# Side-chain requirements of a minibinder against ejaculatory bulb-specific protein 3

The target is ejaculatory bulb-specific protein 3 from *Papilio machaon*.

Target sequence: MKTILALTVLVGLAATTLAYSTEHDDLDIAAIVADKNELQKFIDCFTEKAPCTKLTQDFKSKLPEVVREACEKCNPIQKQKLKIFLDGLNEKFPEEYNALKKQFDPTGKLFEALNAALAKA

Starting binder sequence: SNLPPRERRRAERRIDRANDRTAERLNARLQRLFEQLEQARERLQQALQQGNQGNQQEIQRLRRRIRRLERLIERVRQQMQRALHRYFAAAAAV

Folding the sequences together gives this model.
Amino acid sequence: MKTILALTVLVGLAATTLAYSTEHDDLDIAAIVADKNELQKFIDCFTEKAPCTKLTQDFKSKLPEVVREACEKCNPIQKQKLKIFLDGLNEKFPEEYNALKKQFDPTGKLFEALNAALAKA
Amino acid sequence: SNLPPRERRRAERRIDRANDRTAERLNARLQRLFEQLEQARERLQQALQQGNQGNQQEIQRLRRRIRRLERLIERVRQQMQRALHRYFAAAAAV
């Protein structure tokens, strides 16, 4: 079994599913966004143009819930980092970002609510 | 949803776990297919660089394998998109 799958089974408790993991809280999102090659690894994973790494899969696995709930389970630092990340995607990969939004939000209302929630952070 | 809060949270966790398992399985398959595709493309490039009659059958076999792998990769991508759609439908029902 892969470590993530085994951990998910063991942590089927409410505490980890109610709050997002801090495993990547020390990750330098600004550095990732500044490096177009690193940022491309994320957008290619999210749009299924390339397989995900462990890191990008961790982000992708949370993306449907984050979009659906407008980052309700995010702490303020996670909201700030997500805003930086999404702004970077829109700036550097606008066509791919539009495709991602269409895939995760066919009606367009979820990303509108998400962006509003991130702007208040 | 009409479920009590505790039951709703339990259902949401179940949906999230199932989605995570599906996403991990499909990503693992996608990774293996891309590895095979990369290997086949590399072998094809090597065969084309050597250019001779002895490699013509191998070149054709490699081209067919590449097309098959590309179709399988597209099928996995479609499975990932359907899984995402099922996630949103299931989450909305809760």

Nothing here rests on measurement; every structure and every outcome is a computed prediction.

## The target surface from Q57 to R68

Round 1 combines R9S and D20N in binder helix 1 with Y87F in helix 2, and gives a far poorer predicted binder. In the starting design, R9 has no lasting contact, D20 grazes target S61, and Y87 rests on target P64 while hydrogen bonding to R68. The variant cannot be placed reliably on the target. Loss of the tyrosine hydroxyl is a plausible cause, though the edits are not separated. The starting design remains the parent, the design on which further edits are made.

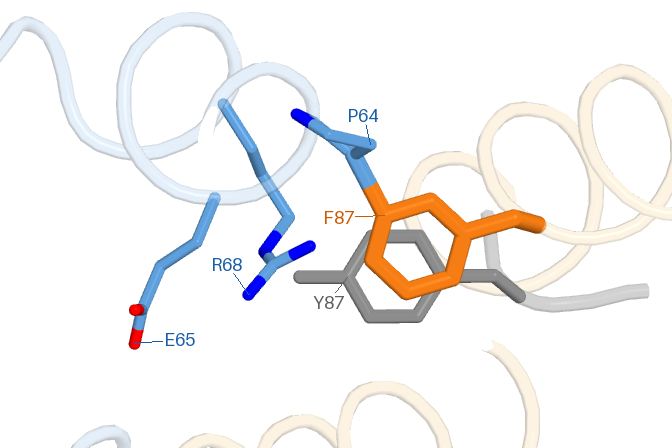
Y87F beside target P64, E65 and R68, with the old side chain in gray, the new one in orange and target residues in blue. The close-ups each come from a single predicted structure, whose polar contacts are dashed; the text follows the consensus of the predictions, so the two can differ.

In round 2, D20E is predicted to be tolerated, with no clear change. The extra methylene lets the binder's side chain lie against target S61 and form a salt bridge with K62. The cost of ordering and desolvating two charged side chains may offset the new interaction, and the parent keeps D20.

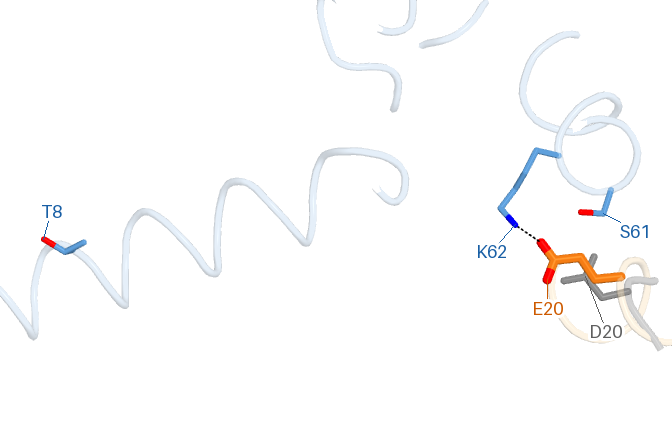
D20E with target T8, S61 and K62.

Round 3 makes N19Y, E24Q and E38A, all in helix 1, and the result is expected to be a stronger binder. Where N19 only brushes target P64, Y19 packs against it, and aromatic rings generally pair well with proline. Binder position 24 stays in marginal contact with target Q57, and position 38 has no steady partner. Elsewhere, binder L30 gains a contact with target E48. The tyrosine is the likeliest contributor, although it is not tested alone. All three edits enter the parent.

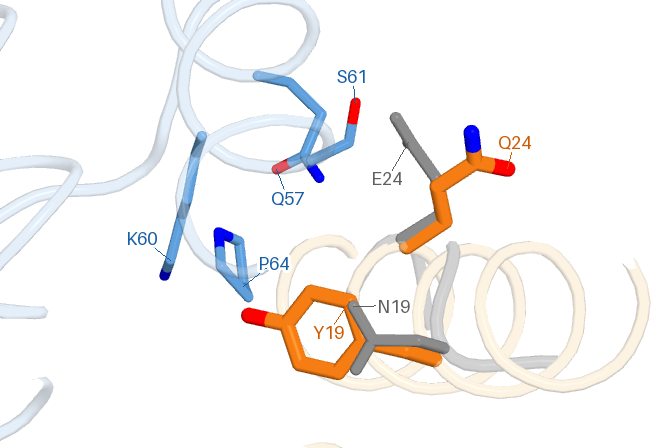
N19Y and E24Q near target Q57, K60, S61 and P64, with the old binder superposed on the new pose.

## The periphery of binder helix 1

Round 4 pairs R9L with A28R and yields a better predicted binder. Neither helix 1 position holds a steady contact before or after, so the contacts do not explain the gain. Both edits are carried forward.

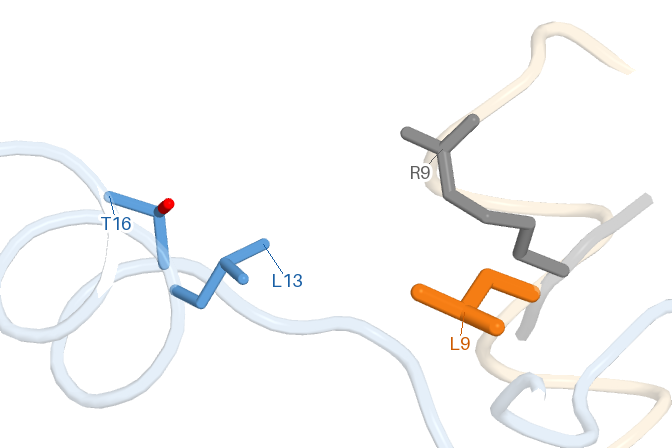
R9L with target L13 and T16.

With N2H, round 5 leaves predicted binding about the same. This residue lies in the binder's N-terminal loop, where neither asparagine nor histidine engages the target consistently. The edit is not kept.

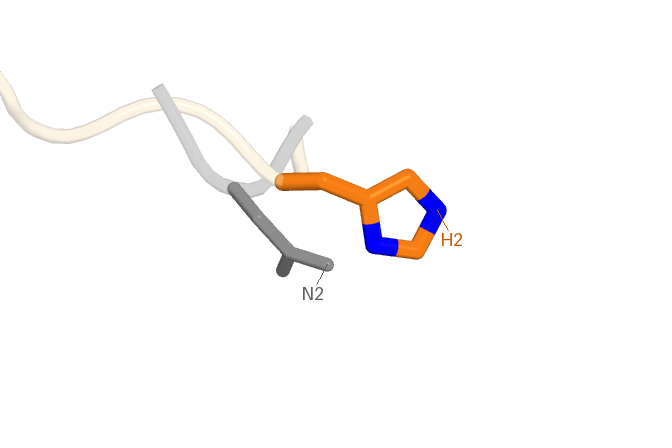
N2H, with no target residue near enough to be drawn.

## The target's E48–C52 loop and neighbouring helices

Round 6 introduces Y19L and L30R in helix 1, a pair predicted to be severely damaging. In the parent, Y19 covers target S61 and P64, and L30 lies against target E48; the variant has no dependable pose. Leucine lacks the broad face of the ring, while arginine, despite complementing the charge of E48, may be a poor substitute for compact nonpolar packing. Either edit could be responsible, and both are discarded.

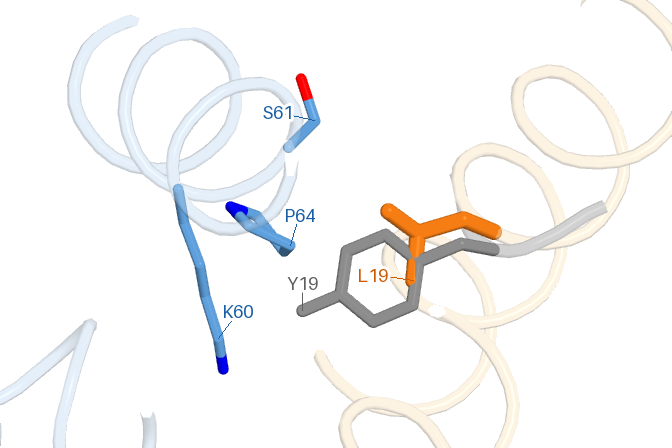
Y19L near target K60, S61 and P64, with the variant overlaid on the parent's pose.

Round 7 tests Q31R in helix 1, G51N in a binder loop and L84Q in helix 2, and the variant is expected to be a much weaker binder. Binder R31 retains the contact with target P51, and position 51 of the binder has no stable contact in either form. L84 lies against target P64 and F104, whereas Q84 keeps F104, loses P64 and hydrogen bonds to target Q103. Binder Y19 also loses target S61. A polar amide in this nonpolar patch probably costs more than its hydrogen bond returns, though the other edits may contribute. The parent is unchanged.

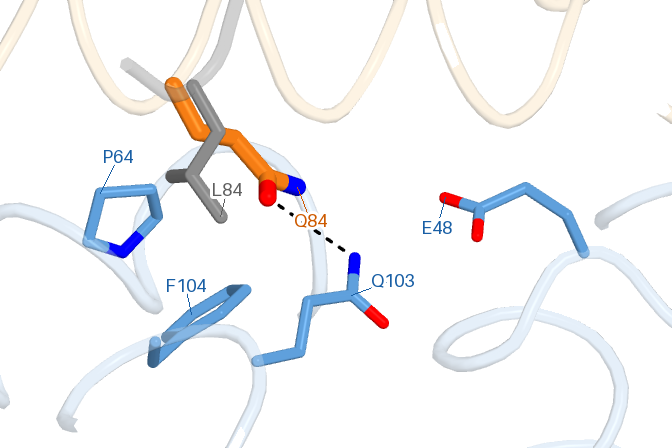
L84Q among target E48, P64, Q103 and F104.

In round 8, the helix 2 edits R77D and L84A give a far poorer predicted binder. Binder R77 lies along target E48 and hydrogen bonds to its backbone. Aspartate is shorter, cannot donate such a bond and would bring negative charge toward the glutamate, while alanine would give up most of the leucine's reach toward target P64 and F104. No reliable complex emerges, so both explanations remain inferences, and neither edit is kept.

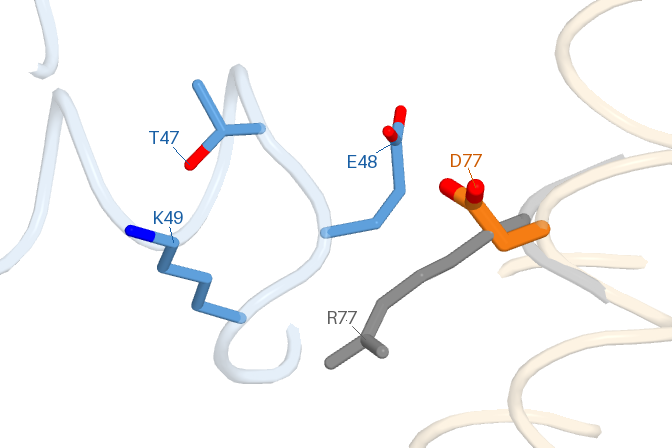
R77D beside target T47, E48 and K49, with the variant placed on the parent's pose.

Round 9 places three arginines on helix 1, Q24R, N27R and F34R, and is predicted to be highly damaging. In the parent, Q24 meets target Q57, N27 hydrogen bonds to the backbone of target C52, and F34 spans target K49, A50 and P51. The variant finds no convincing position. Long, charged side chains seem ill suited to replace a short amide and a flat ring against this loop, but the individual effects are unresolved. The parent stands.

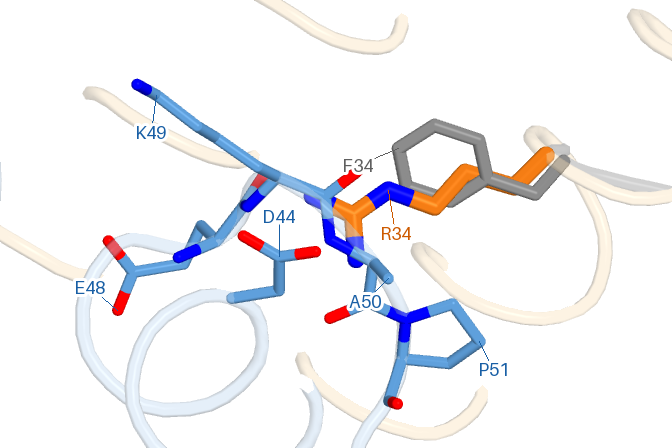
F34R with target D44 and E48 through P51, the variant superposed on the parent's pose.

Round 10 restores the starting residue with Q24E, which is predicted to be tolerated without clear gain or loss. Contact with target Q57 becomes marginal, and binder E12 gains a salt bridge with target K73. The neutral reversion suggests that E24Q contributes little to the gain in round 3. The parent retains Q24.

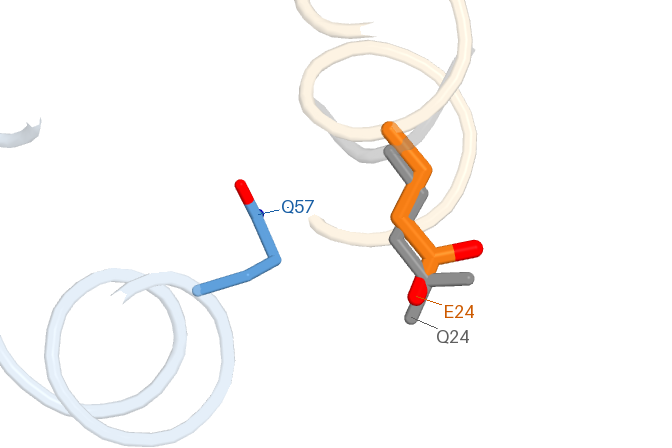
Q24E beside target Q57.

Round 11 combines Q31Y in helix 1 with R77Y and Q81L in helix 2, and a much weaker binder is expected. The parent residues contact target P51, E48 and Q103, respectively, but the variant's placement is too uncertain to assign contacts. As in round 8, losing the arginine's bond to the E48 backbone is a reasonable suspect, although R77 is again changed in company. The edits are dropped.

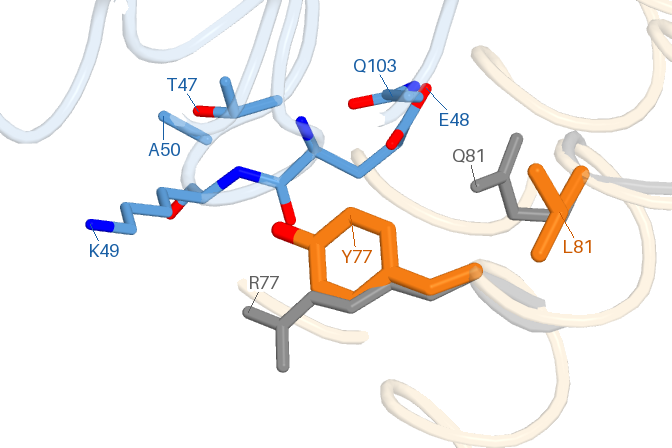
R77Y and Q81L near target T47 through A50 and Q103, with the variant overlaid on the parent's pose.

In round 12, L30V and Q31E make a poorer predicted binder. The shorter valine contacts target P51 instead of E48, and E31 stays on P51 as the glutamine does. Lost packing on E48, valine's lower helix propensity or a new negative charge near an acidic residue could each play a part. The parent keeps L30 and Q31.

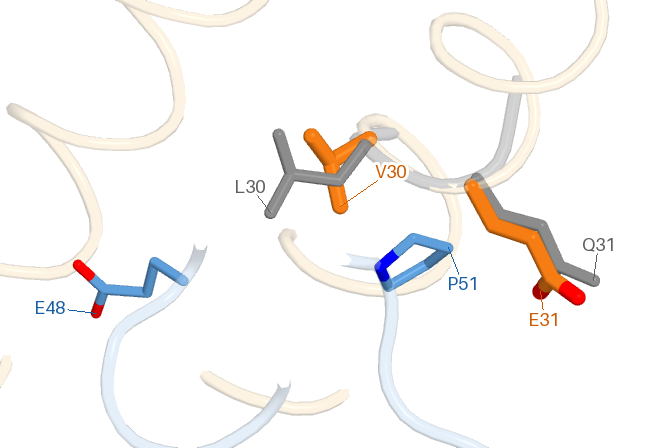
L30V and Q31E with target E48 and P51.

## The target helices around K60, P64 and F104

Round 13 makes the single edit L84I, which is predicted to be advantageous. Leucine contacts target P64 and F104, whereas isoleucine contacts Q103 and F104. The effect spreads to both binder helices: Y19 gains a hydrogen bond to the backbone of target K60, D20 gains one to target S61, and M80 settles against K60. Moving the side-chain branch while preserving size and hydrophobicity appears to let the binder seat more closely. I84 joins the parent.

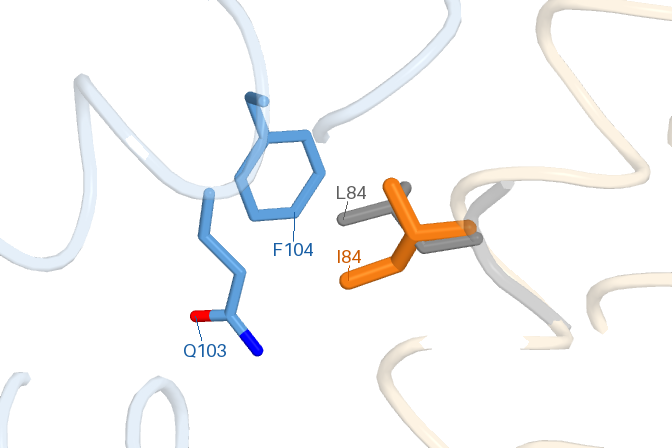
L84I against target Q103 and F104, with the old binder superposed on the new pose.

Round 14 brings together D16I, L30F and Y87W, and the variant is expected to be a weaker binder. Several changes look favorable locally: I16 removes a like charge near target E65, F30 reaches target A50 and P51 as well as E48, and binder Q81 gains a hydrogen bond to E48. However, W87 covers target P64, E65 and R68 without the tyrosine's hydrogen bond to R68, and binder Y19 and M80 lose their links to target K60. These losses may outweigh the added packing. None of the edits is retained.

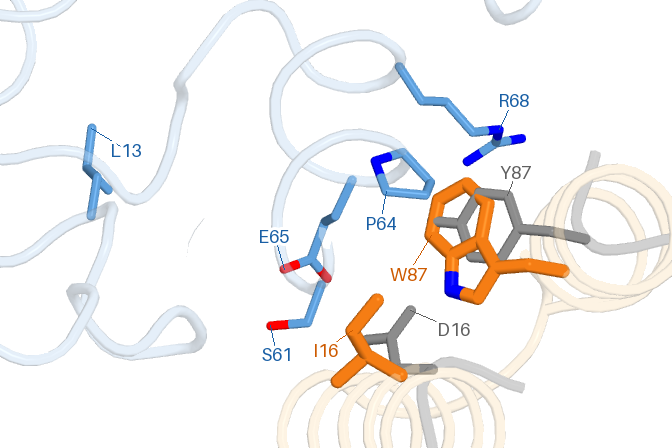
Y87W and D16I with target L13, S61, P64, E65 and R68.

In round 15, A23M in helix 1 and I73L in helix 2 are predicted to be strongly damaging. Binder A23 only skims target Q57, whereas M23 presses on K60; position 73 loses its faint contact with target E48. Binder M80 loses K60, D20 loses its bond to target S61, and L30 leaves E48. The larger methionine may act as a wedge that disturbs the existing fit, though I73L cannot be excluded. The parent stays as it is.

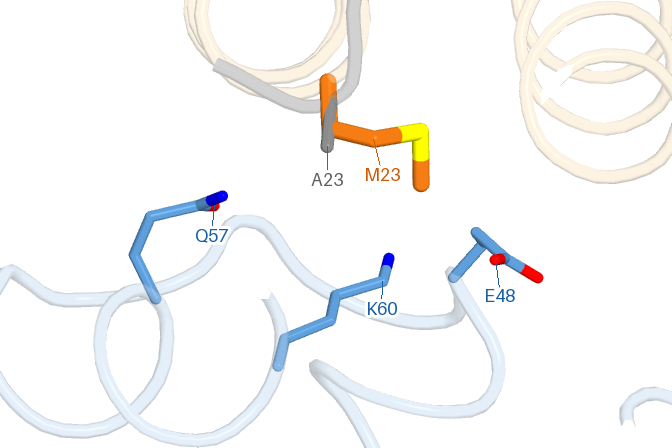
A23M among target E48, Q57 and K60.

## The two ends of the helix 1 contact face

Round 16 tests L9K and R13Y, with essentially no change in predicted binding. Neither binder position has a persistent target contact in either design, which suggests that leucine is not specifically required at position 9. The edits are not adopted.

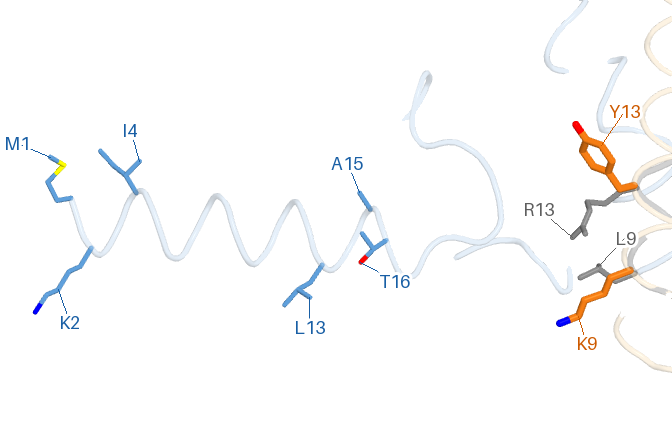
R13Y and L9K with target M1, K2, I4, L13, A15 and T16.

Round 17 pairs L9A with F34V and produces a poorer predicted binder. Binder position 9 again lacks a steady partner. F34 covers target K49, A50 and P51, but V34 reaches only P51, which binder L30 now also contacts. Reduced coverage of the loop is the more likely cause, though it is not isolated, and the parent is retained.

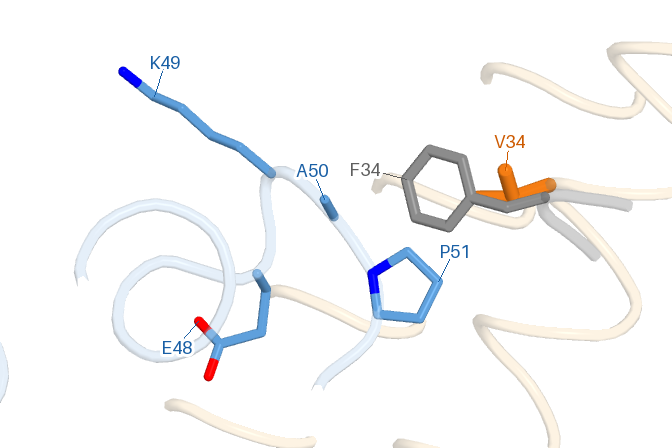
F34V beside target E48, K49, A50 and P51.

## The interface as a whole

The best design is the parent established in round 13. It carries R9L, N19Y, E24Q, A28R, E38A and L84I, and is a far better predicted binder than the starting design.

Final binder sequence: SNLPPRERLRAERRIDRAYDRTAQRLNRRLQRLFEQLAQARERLQQALQQGNQGNQQEIQRLRRRIRRLERLIERVRQQMQRAIHRYFAAAAAV

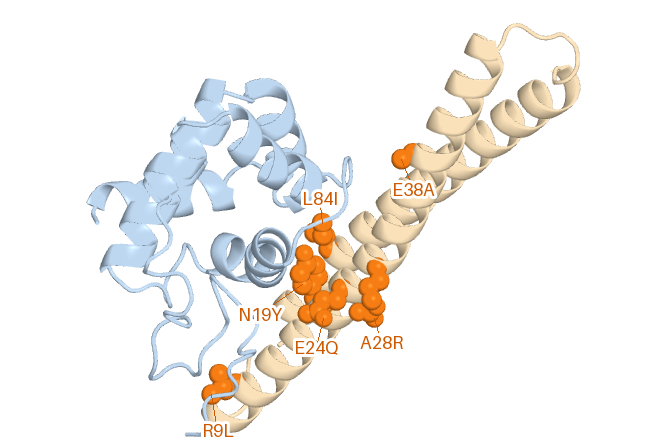
The final complex, with the target in pale blue, the binder in pale orange and side chains that differ from the start as orange spheres.

The predictions favor a binder that holds the target's loop and its adjoining helices together. At the E48–C52 loop, the favored arrangement has binder N27 and R77 hydrogen bonding to the backbone, leucine at 30 against E48, neutral glutamine at 31 against P51, and an aromatic ring at 34 across K49 to P51. On the target helices, it has tyrosine at 19 over S61 and P64, tyrosine at 87 bonding to R68, and isoleucine at 84 against Q103 and F104. Binder D20 and the unedited M80, F88 and A91 add to this surface. Only the advantage of isoleucine over leucine at 84 is isolated by a single edit; the other preferences are inferred from contacts and combined edits.

The predictions disfavor designs with a polar or very small residue at binder position 84, added bulk at 23, smaller aliphatic residues at 19 or 34, new charges facing the target loop, or replacements for R77 and Y87. They allow glutamate at 20 or 24 and some variation at 2, 9 and 13. An extra salt bridge or a larger side chain does not by itself improve predicted binding, and the favored designs preserve the fit of both binder helices.